User: The target is ribonuclease VapC1 from Deinococci.

Target sequence: MNLLVDTNIIGYAYNEHSLWGVYQPLLEGHQLLVAAQTVAELRFGALVKNWGERRLRRLEVLLSRCTVVHTDDEICTAWARVRSEALIKGRPISAGDAWIAATARALEIPLVTHNRRDFEFLEGLILISRGG

Starting minibinder sequence: MKLSELFAGQEERHREMAARLRANGFDDLADYLESPDGDVQDYRRRLSQVGRQETDPAGREALRQVRQSMGDAMVAAFEAAAAQ

In silico complex, binder last:
Amino acid sequence: MNLLVDTNIIGYAYNEHSLWGVYQPLLEGHQLLVAAQTVAELRFGALVKNWGERRLRRLEVLLSRCTVVHTDDEICTAWARVRSEALIKGRPISAGDAWIAATARALEIPLVTHNRRDFEFLEGLILISRGG
Amino acid sequence: MKLSELFAGQEERHREMAARLRANGFDDLADYLESPDGDVQDYRRRLSQVGRQETDPAGREALRQVRQSMGDAMVAAFEAAAAQ
């Protein structure tokens, strides 16, 4: 199955977080995708933390195991629809989360996230989560 | 992923979705849904496209319910595989 993973799932893998033990077996055997915005956020975090070359290379190796989904017209339209739906429902969504949701919706694939609550109000979004 | 793989073990959901589509005049979408070689992502795209173009409220609601059932089927298939 093709699965979009959010920024936190990649973070768990990189940091060997206890939650990676929960998600790694669930993701095994699936094609993992990430939004371009997730890659941007992870690289931004590395710059803010002044990561050296070894840590950066390890991040890039981890990301190379995923397919990066770049923005196109369909994803831009989905982003506008996600932001409009959030506004109408009175549930603000960050621009970053809106890009992740838009990517999953445009590709018609499940989003894997530990933060189900951040996305569950969006109609037609398929969520896979072990969190609340 | 193929529609036949997705609905393996979910035959009641599969039949209910096809019946709902035909009851609302979406016979081509029901035929595709029953195709053994159909692609899950392509089918979901087709459902969304037809739904955006549909002007009849009953037709729009039927397509929304089918898209929801499709998502439920995908989660159910994922969870069944994870339990093995």
């Amino acid at each position: 199955m093709n699965l979009l993973v959010d920024t936190n799932i990649i973070g768990y893998a990189y940091n060997e977080h206890s939650l990676w033990g929960v998600y790694q077996p669930l993701l095994e055997g699936h094609q993992l995708l990430v939004a371009a915005q997730t890659v941007a956020e992870l690289r931004f975090g590395a710059l803010v933390k002044n990561w050296g070359e070894r840590r950066l290379r390890r991040l890039e190796v981890l990301l190379s195991r995923c397919t990066v989904v770049h923005t196109d017209d369909e994803i831009c339209t989905a982003w506008a629809r996600v932001r409009s739906e959030a506004l109408i429902k009175g549930r603000p969504i960050s621009a970053g989360d809106a890009w992740i949701a838009a990517t999953a919706r445009a590709l018609e694939i499940p989003l894997v996230t530990h933060n189900r609550r951040d996305f569950e109000f969006l109609e037609g979004l398929i969520l896979i989560s072990r969190g609340g | 992923m193929k529609l036949s793989e997705l609905f393996a073990g979910q035959e009641e959901r599969h039949r209910e979705m096809a019946a709902r589509l035909r009851a609302n005049g979406f016979d081509d979408l029901a035929d595709y849904l029953e195709s053994p070689d159909g692609d899950v992502q392509d089918y979901r795209r087709r459902l969304s496209q037809v739904g955006r173009q549909e002007t009849d409220p009953a037709g729009r609601e039927a397509l929304r319910q089918v898209r929801q059932s499709m998502g439920d089927a995908m989660v159910a298939a994922f969870e069944a595989a994870a339990a093995q």

Every structure and binding outcome discussed here is computed rather than measured.

Predict the consequence of R45S for target engagement.

Advisor: Probably weaker engagement. The binder's R45, in helix 4, only grazes the target's E74, A106, L107 and E108, and serine makes no steady contact. Packing by the binder's M1, Q41 and R44 also diminishes, so shortening this side chain may unsettle the wider interface. The starting design remains the parent.

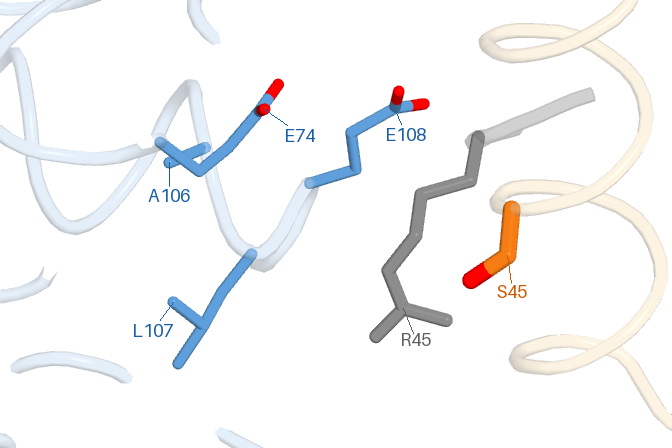
R45S beside target E74, A106, L107 and E108, with the old side chain gray, the new one orange and target residues blue. The close-ups each come from a single predicted structure, whose polar contacts are dashed; the description keeps to bonds found in a majority of the models.

User: Would M1R+S48F+G71K+F78M strengthen how the binder grips the target?

Advisor: No, the predicted grip is far weaker, with no reliable pose. In the parent, the binder's M1 rests against the target's own M1, S48 hydrogen-bonds to target E108, and G71 skims target I126. Binder F78, in helix 5, sits in a largely hydrophobic patch of target M1, L3, L26, H30 and I128. Added charge, added bulk or the missing ring could each be responsible, and none is carried forward.

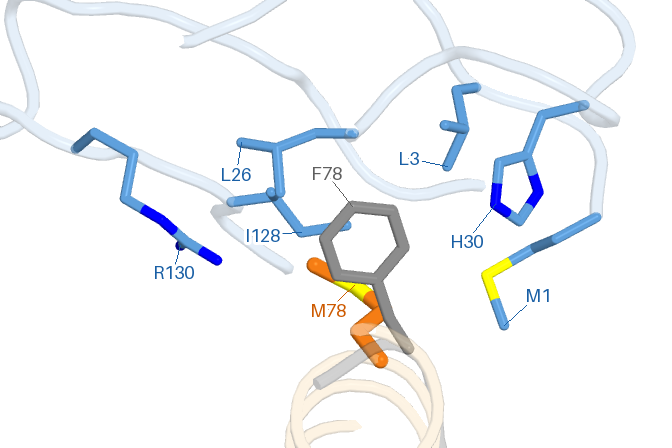
F78M laid onto the parent's pose, with target M1, L3, L26, H30 and I128.

User: Would M1T+R67L make a stronger or a weaker candidate for binding the target?

Advisor: Much weaker, the prediction suggests, and again the binder cannot be placed with confidence. Threonine shortens the terminal side chain that lies against target M1, while leucine cannot form the salt bridge between R67, in helix 5, and target E108. Either loss could matter. The parent is unchanged.

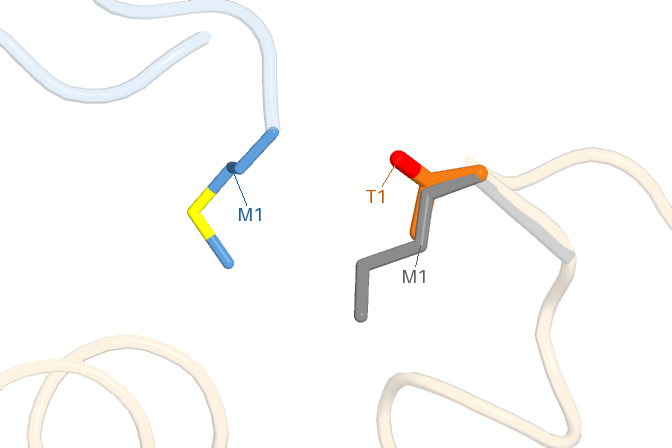
M1T laid onto the parent's pose, with target M1.

User: What does M1I+R44K+R52Y+F78I do to engagement?

Advisor: Probably little, although the pose shifts. The binder's I1 still meets target M1, and I78 keeps the hydrophobic patch apart from H30. In helix 4, K44 trades arginine's packing and its salt bridge with target E108 for a hydrogen bond to that residue's backbone. Y52 removes a positive charge near target R81 but finds no steady partner.

Binder L6, M74 and V75 gain packing, while Q41 and S48 lose their hydrogen bonds. Gains and losses may cancel, and the parent stays.

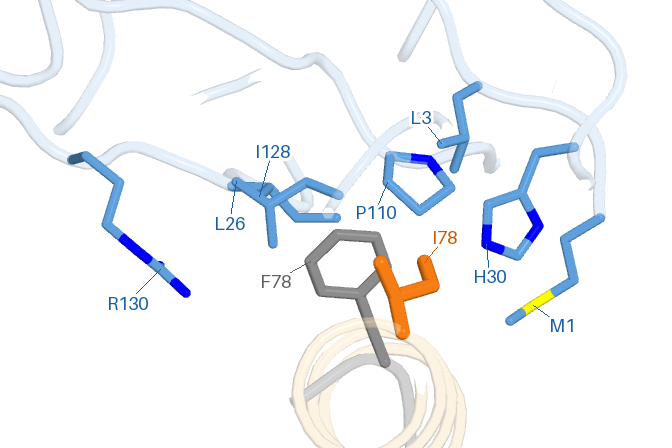
F78I with target M1, L3, L26, H30 and I128.

User: Would R44Y+V75A tighten the grip?

Advisor: Yes, it is predicted to strengthen binding. The binder's R44 lay against target E108 and I126 and formed a salt bridge with E108. In a shifted pose, Y44 covers target E108, I109, P110, L125 and I126 and hydrogen-bonds to the backbones of I109 and I126. Position 75, in helix 5, makes only glancing contact before and after.

Binder V40, R45 and S48 gain packing, while Q41 loses its contacts with target N2 and I109. A broad ring plausibly suits this mostly nonpolar surface, though the pair changes together. This candidate becomes the parent.

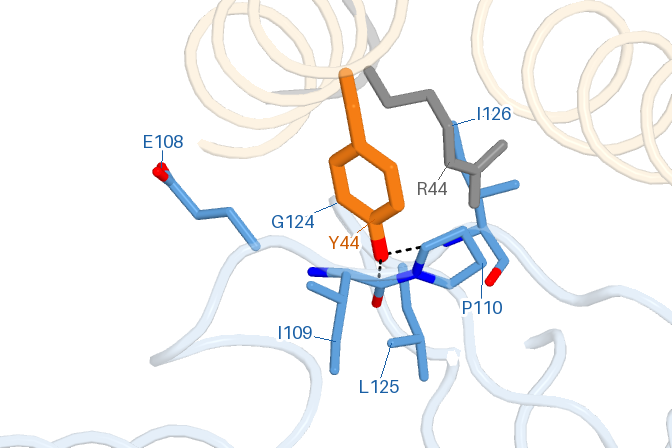
R44Y with the old binder laid onto the new pose, beside target E108, I109, P110, L125 and I126.

User: Is Y44I+S48A+R64K+A75V a stronger or a weaker candidate?

Advisor: Stronger, by the prediction. Binder I44 gives up tyrosine's hydrogen bonds and its contact with target L125, yet still packs against E108, I109, P110 and I126. A48 stays against target G124 without serine's hydrogen bond. K64, in helix 5, brushes target E120, where arginine had no steady partner, and the restored V75 settles against target I128 and R130.

Binder M74 also gains contact with target I126, and Q41 bonds to the backbone of target L107. Nonpolar fit may matter more than the lost hydrogen bonds, but no substitution can be singled out. This is the new parent.

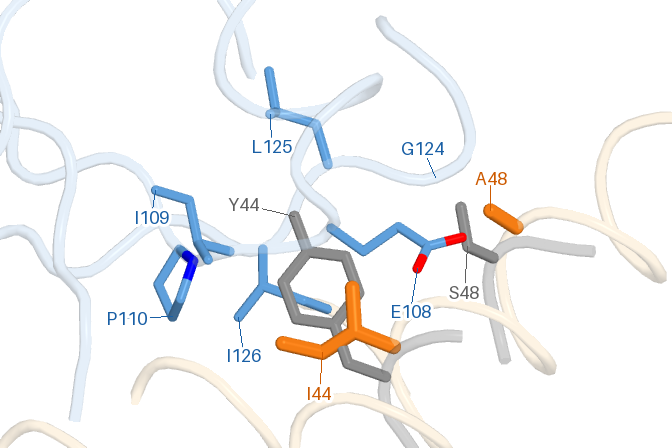
Y44I and S48A with target E108, I109, P110, G124 and I126.

User: Predict the consequence of R45H.

Advisor: Probably stronger engagement. The binder's R45 simply leans on target E108, whereas histidine both packs against it and hydrogen-bonds to it. Binder R52 also leaves the like-charged target R81 for a salt bridge with E108, although Q41 loses its bond to L107 and A48 leaves G124. The compact polar ring seems to suit this glutamate better than a long arginine or a small serine. H45 joins the parent.

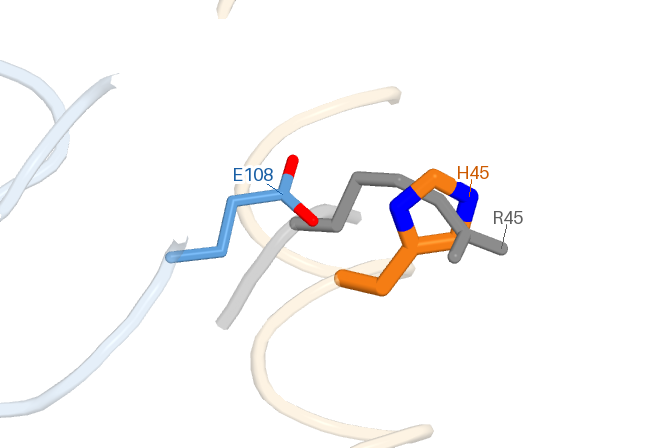
R45H with target E108.

User: Would D72E strengthen the binder's hold?

Advisor: No, predicted binding stays roughly where it was. Binder D72, in helix 5, forms a salt bridge with target R116, and the longer glutamate has no steady contact despite its identical charge. Elsewhere, binder R60 gains a salt bridge with target E123 as R67 stops packing there. The R116 pairing looks dispensable, or its loss is offset. The parent keeps D72.

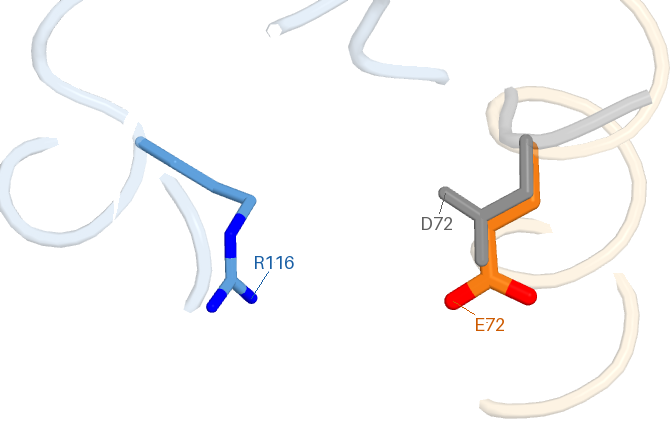
D72E with target R116.

User: Would F78E be a stronger or a weaker candidate?

Advisor: Far weaker, it seems, as the prediction yields no dependable pose. The binder's F78 nestles among target M1, L3, L26, H30 and I128. Glutamate removes the ring and offers a charge that would be costly to bury among those mostly oily side chains. As a lone substitution, it points to position 78 as an anchor. F78 stays.

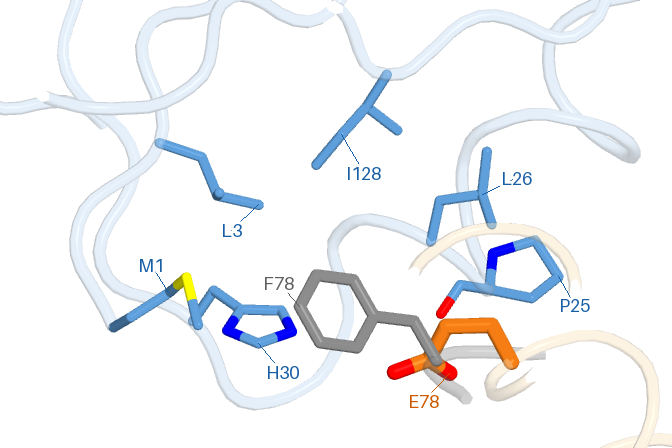
F78E with target M1, L3, L26, H30 and I128.

User: How does Q41D+I44V+H45R+G71I affect engagement?

Advisor: Engagement is probably much weaker, and no convincing pose emerges. Valine shortens the binder's I44, which lies against target E108, P110 and I126, and H45R undoes the preceding gain at E108. Aspartate puts a negative charge at position 41, which only skims target M1 in this parent. Isoleucine adds bulk where G71 passes close to target I126, L127 and I128. Their effects cannot be separated, and all are dropped.

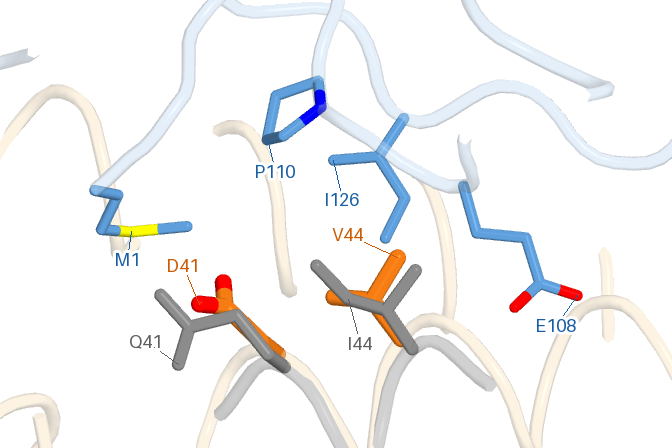
I44V and Q41D laid onto the parent's pose, with target M1, E108, P110 and I126.

User: Would F78N improve the grip?

Advisor: No, the modelled grip weakens greatly, leaving no trustworthy pose. Asparagine is neutral, so avoiding charge at binder position 78 is not enough. A small polar amide presumably cannot replace phenylalanine's broad nonpolar contact with target L3, L26 and I128. The parent retains F78.

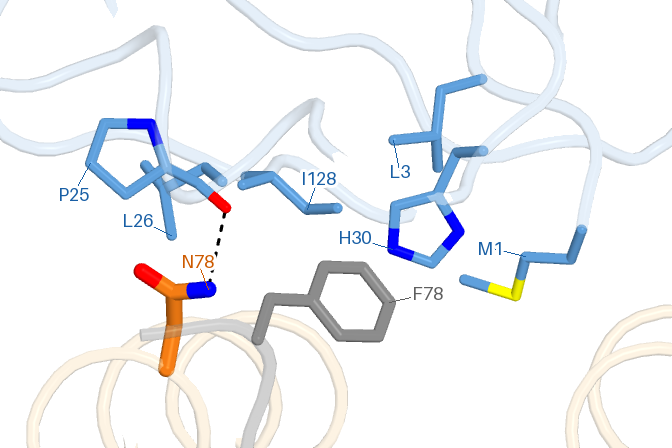
F78N with target M1, L3, L26, H30 and I128.

User: Is Y43F a stronger or a weaker candidate?

Advisor: Stronger, according to the prediction. The substitution removes a hydroxyl in the binder's helix 4, but neither ring has steady contact with the target. Binder R60 gains a salt bridge with target E123, while R67 and M74 lose packing on target E123 and I126, respectively. The same bridge appears with D72E without a gain, so the contacts do not explain this result. F43 is carried into the parent.

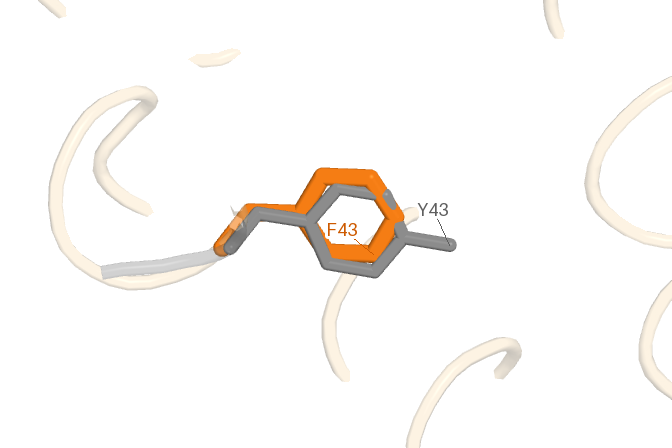
Y43F, with no target residue close enough to be drawn.

User: Predict what M1R+F78L does to engagement.

Advisor: Probably far weaker engagement, with the binder's placement uncertain. Arginine brings charge to the binder's terminal contact with target M1, and leucine offers the hydrophobic patch a smaller side chain than F78. Isoleucine at 78 is tolerated in an earlier combination, so losing the ring may not be the whole explanation. The parent stays as it is.

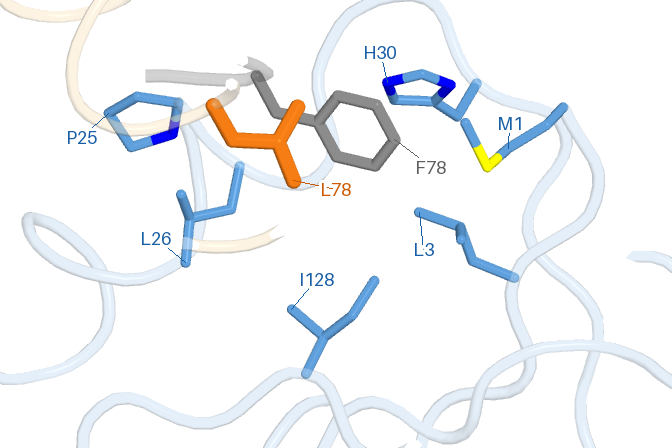
F78L with target M1, L3, L26, H30 and I128.

User: Would Q41V strengthen the grip?

Advisor: No, it is predicted to weaken it sharply. In this parent, the binder's Q41, in helix 4, hydrogen-bonds to the backbone of target E108. Valine cannot do so and only grazes target M1. Binder I44 also loses its packing against E108, and the contact between the chains' M1 residues disappears. Glutamine's reach and polar tip may help seat the helix, although its partners vary between parents. Q41 is kept.

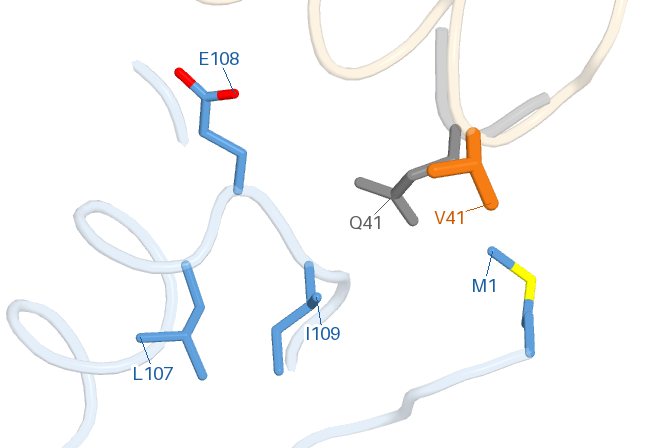
Q41V with target M1, L107, E108 and I109.

User: Would A48G+D72E be a stronger or a weaker candidate?

Advisor: Neither; predicted binding seems equivalent. Glycine removes the methyl group that binder A48 rests on target E108. D72 only brushes target R116 in this parent, and E72 again has no steady partner. Both contacts appear peripheral, and the parent is retained.

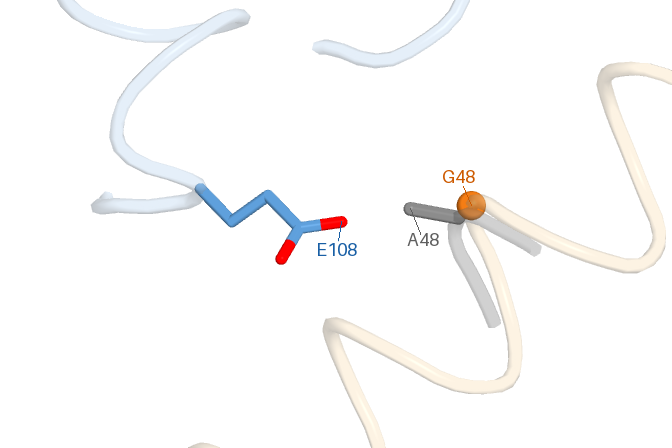
A48G with target E108.

User: What is the consequence of R52F+R60E for engagement?

Advisor: Probably weaker engagement. Binder F52 packs against target R105, E123 and G124 but gives up arginine's salt bridge with E108. In helix 5, R60E reverses a charge and loses the bridge with target E123. Binder Q41 and R67 pick up contacts, while M1, A48 and R67 lose others. The new packing apparently does not make up for the lost charge pairing, though neither substitution is isolated. The parent keeps both arginines.

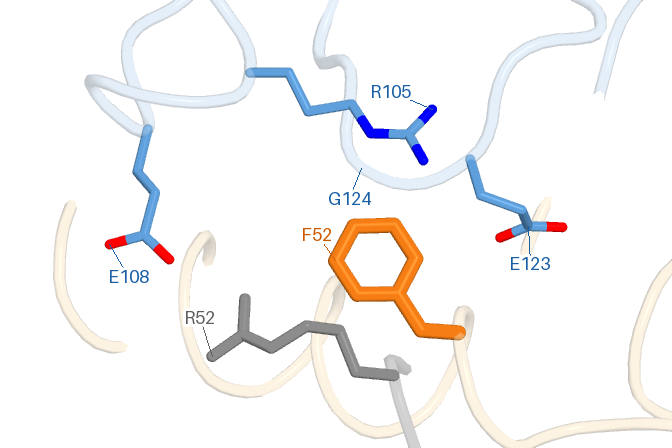
R52F with target R105, E108, E123 and G124.

User: Which design is best overall, and what does this target want from a binder?

Advisor: The best is the Y43F candidate, which differs from the start by Y43F+R44I+R45H+S48A+R64K. It has a confidently modelled interface and is predicted to bind far better than the starting design.

Final sequence: MKLSELFAGQEERHREMAARLRANGFDDLADYLESPDGDVQDFIHRLAQVGRQETDPAGREALKQVRQSMGDAMVAAFEAAAAQ

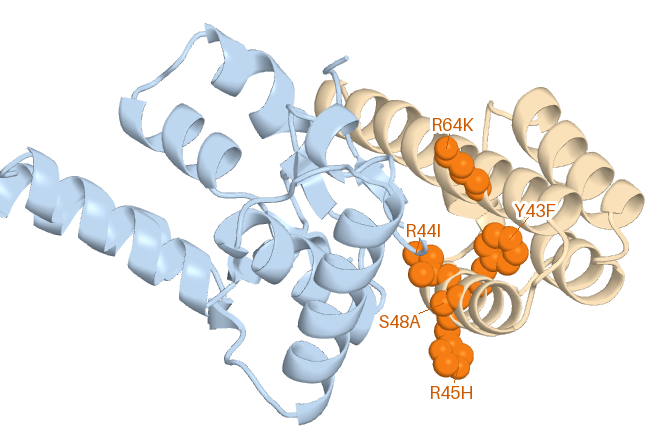
The final complex, with the target pale blue, the binder pale orange and side chains that differ from the start as orange spheres.

The predictions favor a large hydrophobic side chain at binder position 78, with phenylalanine the best supported, against target M1, L3, L26, H30 and I128. Binder M70, M74 and V75 extend that nonpolar face across target P110, I126 and I128, and position 44 appears to suit isoleucine or tyrosine beside I126.

Around target E108, they favor hydrogen bonding from binder Q41 to the backbone and from a histidine at 45. Positive charge complements the acidic residues, with binder R52 pairing with target E108, and R60 and R67 with E123, while binder E79 meets target R130. Positions 48 and 72 tolerate modest changes, and phenylalanine is preferred to tyrosine at 43.

The predictions argue against a polar or charged residue at 78, valine at 41, serine at 45, and replacing R52 and R60 together. Keeping position 1 hydrophobic and 71 small is prudent, though that evidence comes only from combined substitutions.